Engineer: The target is UPF0102 protein COA94_02740, from Rickettsiales.

Target sequence: MKSFRLGIFAEYIAMLLYAVRFYGILHHRMKTYVGEVDLVIARGRQLVFVEVKARKNGICEGIVSSSQQNRITKAAELFISRNSRFAGYDVRFDLVVIEPYKWPVIIQNAW

Starting minibinder: MEKYTEEEVLKDALMLSYMFAFDGAEYAEVHYKDGSIKYFRVVDDKYIEVDNPYEAGVPLLAPPEHLQ

The two are predicted to dock like this:
């Protein structure tokens, strides 16, 4: 029952945001036993793992908990271990915040 | 051709992720505990095992460096 989450539109918006910046969209909704990553993308030698947050109102500080950051990082490590072609890439973790009636925000190197 | 449910696909899986082709076609890539990798075409929450779409020339949204 994963396809009706409020954030599903936000994930597609995030894909578009990165696509117009010439990122390749490698994977959507990567699920692993250690964590889940909303988007896996790459450009040049940069491999980026993206968390997308759809918010209605509020403060953005602390949006991604330390626990969630850790799970995403562990999932990224698993991905790289299973896809050795990325072993030499620079790894980055981004946060995309989508709010109604506001321009999307990309926070690069969010952790 | 045989169609699988998500539950059947995830048996003994380490990692599942989704990919899109330019025409909107959705594929799944699954890495299993035994080291094998399988690919599926995803239609209406059903999974149809297919050859590696990178090798089959499917126009996936792929990194600029190369297609596998």
């Amino acid at each position: 029952m994963k396809s009706f989450r409020l954030g599903i539109f936000a994930e597609y918006i995030a894909m578009l945001l990165y696509a117009v910046r010439f990122y390749g969209i490698l994977h959507h909704r990567m699920k692993t036993y250690v964590g889940e990553v909303d988007l896996v993308i790459a450009r040049g030698r940069q491999l980026v793992f993206v968390e997308v947050k759809a918010r209605k109102n509020g403060i953005c500080e602390g949006i991604v908990s330390s626990s969630q950051q850790n799970r995403i990082t562990k999932a990224a490590e698993l991905f790289i271990s299973r896809n050795s072609r990325f072993a030499g890439y620079d790894v980055r973790f981004d946060l995309v915040v989508i709010e109604p009636y506001k321009w999307p925000v990309i926070i690069q190197n969010a952790w | 051709m045989e169609k699988y449910t998500e539950e059947e696909v995830l048996k003994d899986a380490l990692m599942l992720s989704y990919m899109f082709a330019f025409d909107g076609a959705e594929y799944a890539e699954v890495h299993y505990k035994d080291g094998s990798i399988k690919y599926f075409r995803v239609v209406d929450d059903k999974y149809i095992e297919v050859d590696n779409p990178y090798e089959a020339g499917v126009p996936l949204l792929a990194p600029p460096e190369h297609l596998q």

Analyst: All structures and binding changes here are computed predictions, not laboratory measurements.

Engineer: Binder S17, in the first strand, lies against target H27 and M30 and hydrogen-bonds to H27. What does S17M do?

Analyst: It scores below the starting design. The mutant cannot be placed reliably on the target, so its contacts are unknown. Methionine lacks the hydroxyl and may be too long for this spot.

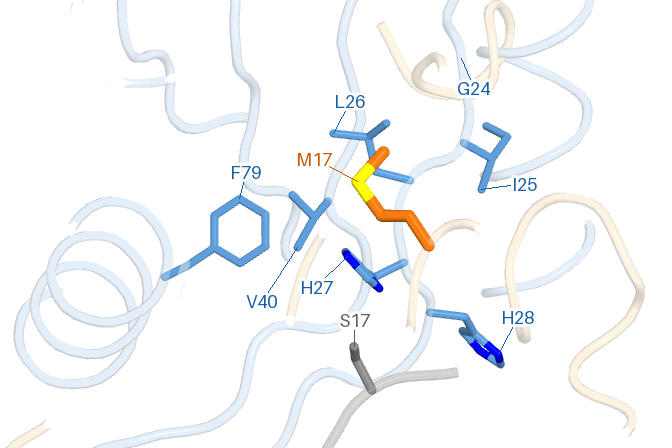
S17M, overlaid on the earlier design's pose near target H27, H28 and F79, with the old side chain gray, the new one orange and target residues blue. Throughout, dashed lines are the polar contacts of just the one model drawn; the text counts only contacts that most of the models share.

Engineer: Binder A62, in a loop, just grazes target G24. What about A62H?

Analyst: The calculation disfavors it. Again no dependable pose emerges, so crowding by the larger ring is only a guess.

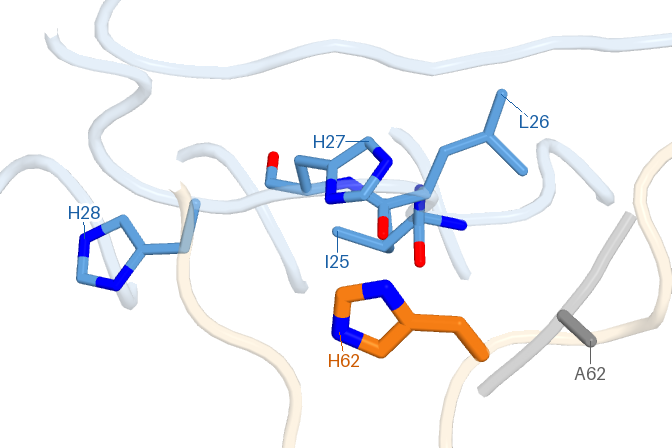
A62H with target I25, L26, H27 and H28.

Engineer: Binder Y18, in the first strand, pairs backbones with target H28 and rests on R29. How does Y18H fare?

Analyst: It is predicted to bind better and becomes the running best. Histidine keeps the backbone bond and sits against both target H28 and R29, while binder H66 gains contact with target F86. The smaller ring probably fits this strand more closely.

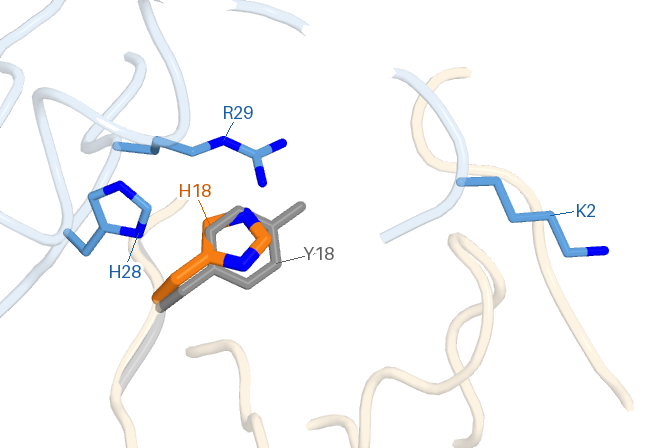
Y18H with target K2, H28 and R29.

Engineer: The binder's last residue, Q68, brushes target R85. What happens with Q68D?

Analyst: That is a predicted loss. Aspartate still hardly reaches target R85, despite the opposite charge. Binder H18 loses contact with target R29, and binder H66 loses its contact with target A42 and hydrogen bond to Y89. Those indirect changes may be the cost.

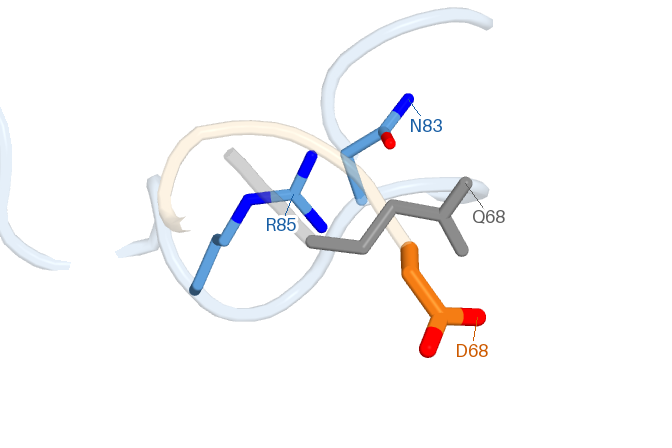
Q68D with target N83 and R85.

Engineer: Binder L10, in the first helix, has no consistent target contact. And L10M?

Analyst: It scores above the running best and is carried forward. Methionine only skims target K31, but binder H18 gains hydrogen bonds to the backbone of target H28 and R29, and binder E26 gains one to target H28. The benefit seems indirect.

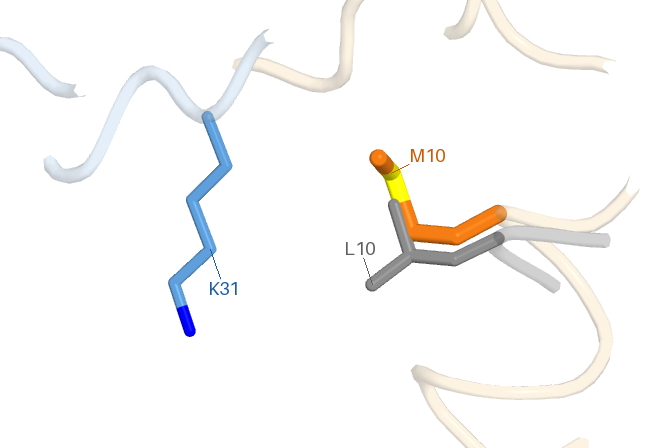
L10M with target K31.

Engineer: Binder loop residue H66 contacts target L26, A42 and Y89, hydrogen-bonding to Y89 and, through its own backbone, to R85. What does H66Y give?

Analyst: A large predicted gain, making it the running best. Tyrosine gives up the hydrogen bond to target Y89 but keeps the other contacts, reaches R43 and F86, and bonds to the G44 backbone. Binder H18 also adds a hydrogen bond to target R29. The longer aromatic side chain likely fills this largely hydrophobic patch while anchoring its hydroxyl.

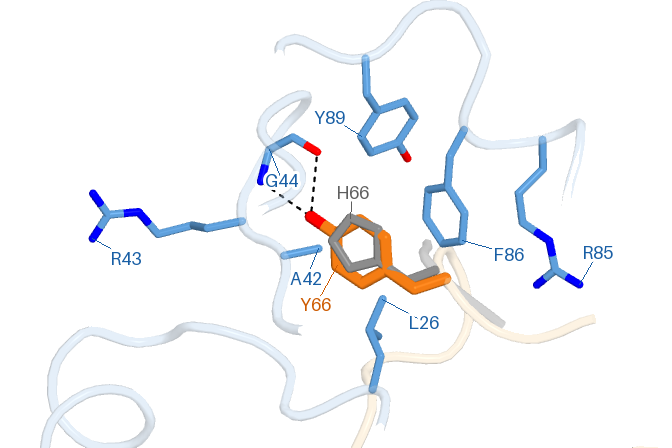
H66Y among target L26, A42, R43, G44, F86 and Y89.

Engineer: Binder L14, in the first strand, lies against target Y33 and pairs with its backbone. How about L14S?

Analyst: It is predicted to bind far worse. Serine still touches target Y33 and hydrogen-bonds to R82, but the backbone pairing disappears, as do the bonds from binder H18 to target R29 and binder E26 to target H28. Leucine's nonpolar bulk may hold this end of the strand in place.

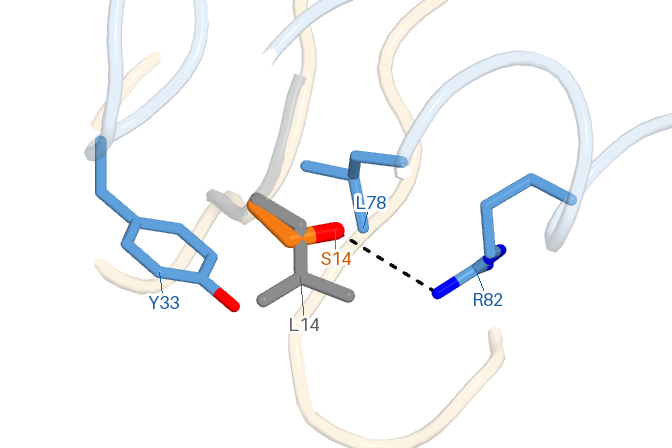
L14S with target Y33, L78 and R82.

Engineer: Binder Y66 occupies the patch around target L26, A42, F86 and Y89. What follows from Y66E?

Analyst: The mutant scores far below the running best. Glutamate leaves the patch and merely grazes target G24. New contacts from binder A62 and L67 to target I25 and L26, respectively, do not compensate. A carboxylate is probably too costly to bury there.

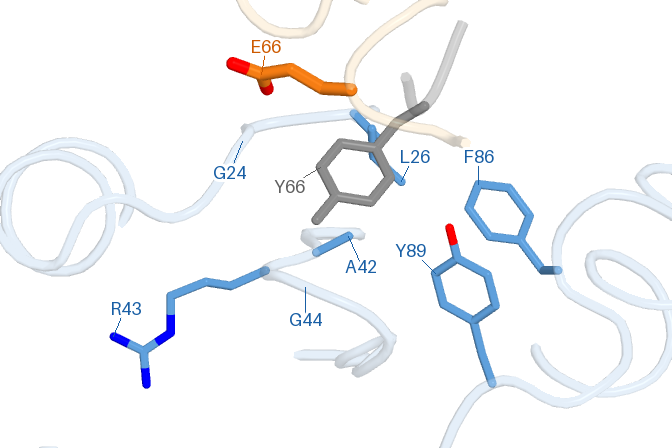
Y66E with target G24, L26, A42, F86 and Y89.

Engineer: Binder H18 now rests on target H28 and R29, with hydrogen bonds to both. What if H18Y restores the original residue?

Analyst: The calculation strongly disfavors it. Tyrosine retains the packing and backbone pairing, but not histidine's additional hydrogen bonds. Binder E6 also loses its salt bridge to target R29, and binder E26 its bond to target H28. This suggests that the ring nitrogens support a wider polar network.

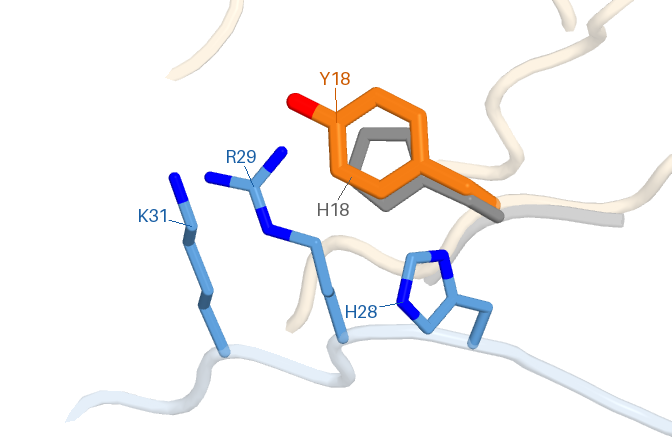
H18Y with target H28, R29 and K31.

Engineer: And H18F, replacing the same histidine against target H28 and R29?

Analyst: That is a large predicted loss. Phenylalanine keeps the packing and backbone pairing, but the same polar links vanish. Its side chain cannot make those hydrogen bonds, so an aromatic ring alone appears insufficient.

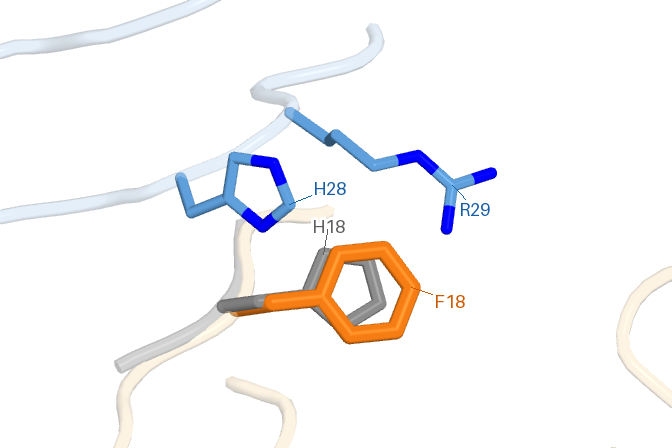
H18F with target H28 and R29.

Engineer: What about H18D, at that same site beside target H28 and R29?

Analyst: It too scores far below the running best. Aspartate keeps only the backbone pairing and contact with target H28. Beyond the links already mentioned, binder S17 loses its hydrogen bond to target H27. A negative charge near arginine looks attractive, but histidine's shape and ability to donate hydrogen bonds probably matter more.

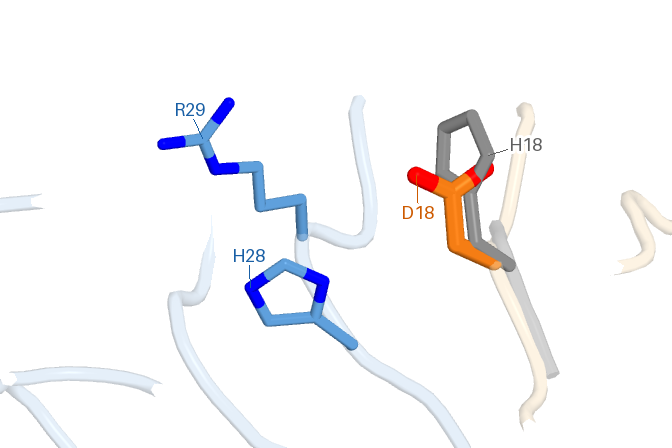
H18D with target H28 and R29.

Engineer: Binder M15, in the first strand, nestles among target M30, T32, F79 and R82. How does M15Y do?

Analyst: It scores about the same, so methionine stays. Tyrosine keeps those neighbors, adds target L78 and hydrogen-bonds to N83, while binder Q68 loses contact with target R85. The site seems to have room for a ring, but the added contacts bring no net predicted benefit.

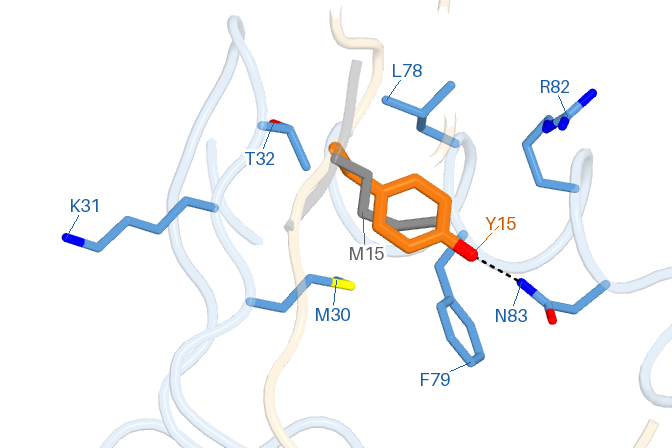
M15Y among target M30, T32, L78, F79, R82 and N83.

Engineer: Binder F20, further along that strand, presses against the target's Y12, M15 and H28. What does F20S do?

Analyst: It is favored by the calculation and becomes the running best. Serine trades that packing for a hydrogen bond to target H28, and binder A62 now pairs backbones with target I25. Removing the bulky ring may let the binder's loop settle against the target strand.

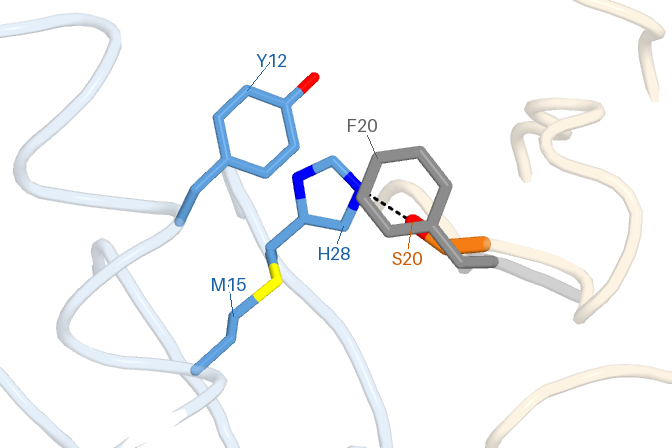
F20S with target Y12, M15 and H28.

Engineer: With that serine present, binder H18 still contacts and hydrogen-bonds to target H28 and R29. How does H18Y fare now?

Analyst: It is predicted to bind worse, though the drop is smaller than before. Tyrosine again keeps the packing and backbone pairing without the additional hydrogen bonds, and binder E6 no longer rests on target K31. The missing bonds remain the likeliest reason.

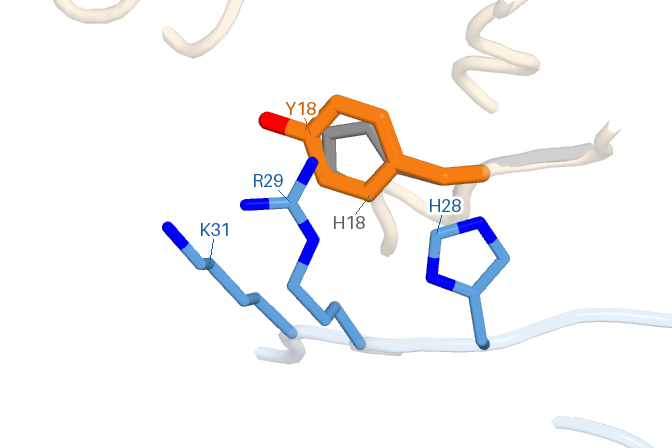
H18Y with target H28, R29 and K31.

Engineer: Binder P63, in the loop, sits against target G24. What about P63T?

Analyst: It brings a large predicted loss. Threonine pairs backbones with target I25, and the binder shifts position. Some contacts form, including a hydrogen bond from binder S20 to target Y12, but binder L14 leaves target Y33 and binder M15 leaves target R82. Proline's rigidity may help loop and strand engage together.

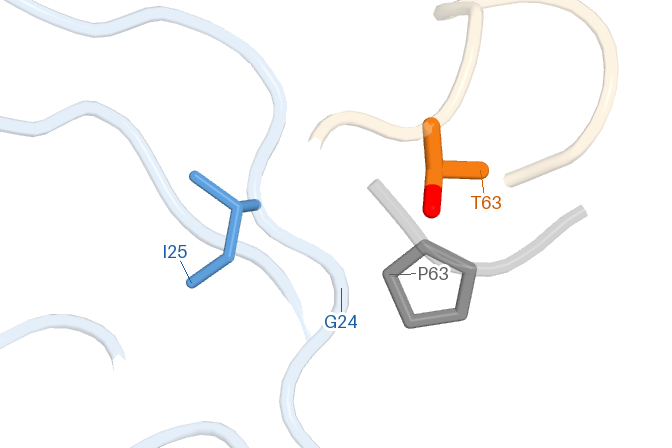
P63T near target G24 and I25, with the old binder overlaid on the new pose.

Engineer: Binder L16, in the first strand, pairs backbones with target K31. What does L16H change?

Analyst: The substitution is strongly disfavored by the calculation. The pairing survives, but binder H18 loses its side-chain bonds to the backbone of target H28 and R29, and binder E6 loses its packing against target K31. Leucine may matter by positioning its neighbors.

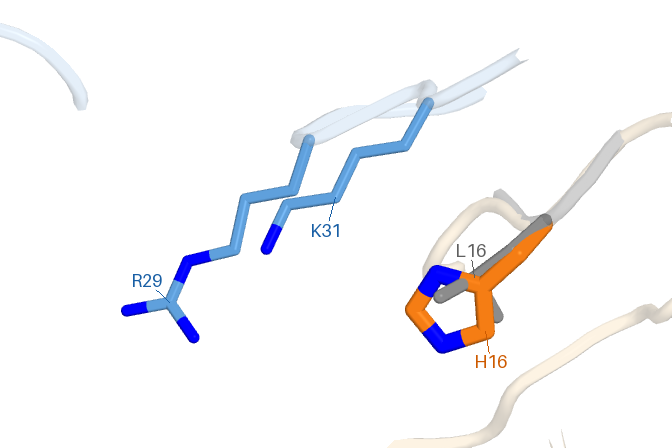
L16H with target R29 and K31.

Engineer: Binder P64, in the loop, makes no lasting contact with the target. And P64K?

Analyst: Predicted binding is essentially unchanged, and proline stays. Lysine finds no stable partner either, which probably explains the tolerance.

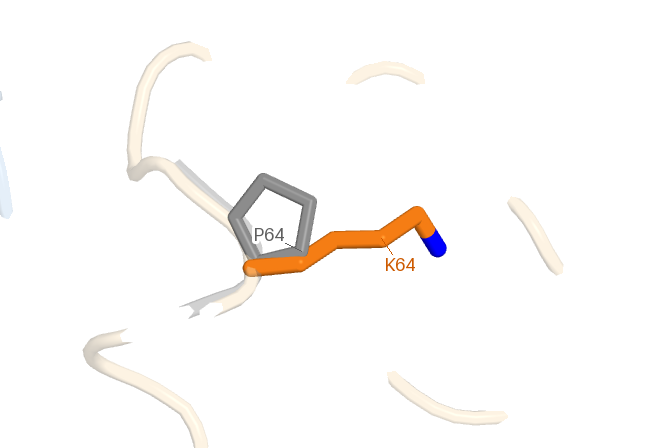
P64K, with no target residue close enough to draw.

Engineer: Binder Y66 contacts target L26, A42, F86 and Y89, and hydrogen-bonds to G44 and R85. How does Y66L do?

Analyst: It scores below the running best. Leucine touches only target L26. Hydrophobicity alone seems insufficient without tyrosine's reach, flat ring and hydroxyl.

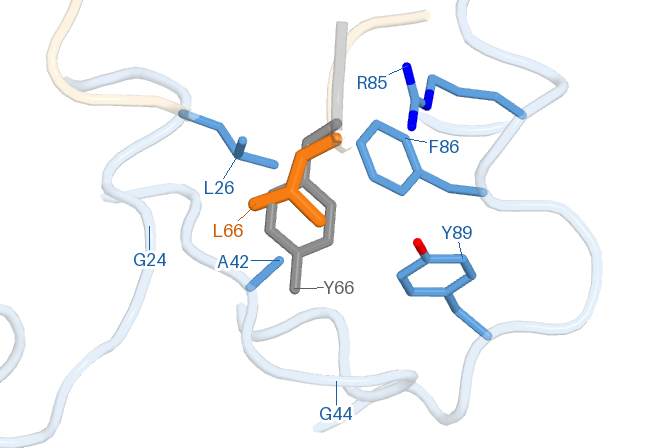
Y66L with target L26, A42, G44, R85, F86 and Y89.

Engineer: Which design is best overall?

Analyst: The one carrying L10M, Y18H, F20S and H66Y. It is predicted to bind far better than the start, with a confidently modelled interface.

Final sequence: MEKYTEEEVMKDALMLSHMSAFDGAEYAEVHYKDGSIKYFRVVDDKYIEVDNPYEAGVPLLAPPEYLQ

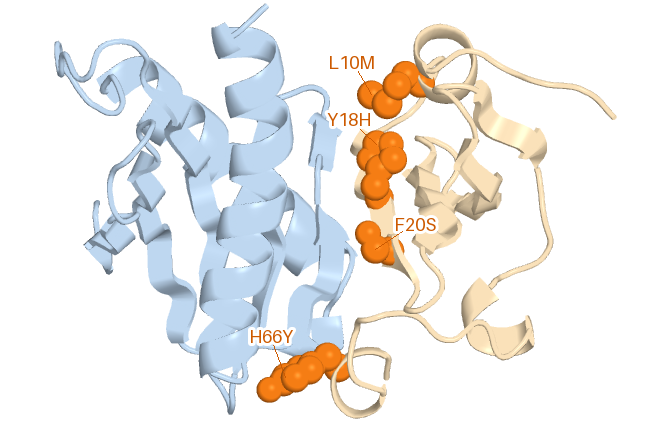
The final complex, with the target pale blue, the binder pale orange and side chains that differ from the start as orange spheres.

Engineer: What does this target want from a binder?

Analyst: The predictions favor a strand whose backbone pairs with target Y33, K31 and H28 through binder positions 14, 16 and 18. They prefer leucine at 14 and 16 over the polar replacements tried, and hydrogen-bonding histidine at 18 over tyrosine, phenylalanine or aspartate. Small, polar serine suits binder positions 17 and 20, beside target H27 and H28. Binder position 15 accepts methionine or tyrosine against target M30 and F79, and methionine at binder position 10 seems to help indirectly.

They also favor a second anchor in the binder's loop: tyrosine at 66, covering target L26, A42, F86 and Y89 and bonding to the G44 backbone. Histidine and leucine score lower there, and glutamate far lower. Nearby in the binder, the predictions favor keeping small A62 and rigid P63 and avoiding aspartate at 68, while position 64 tolerates lysine.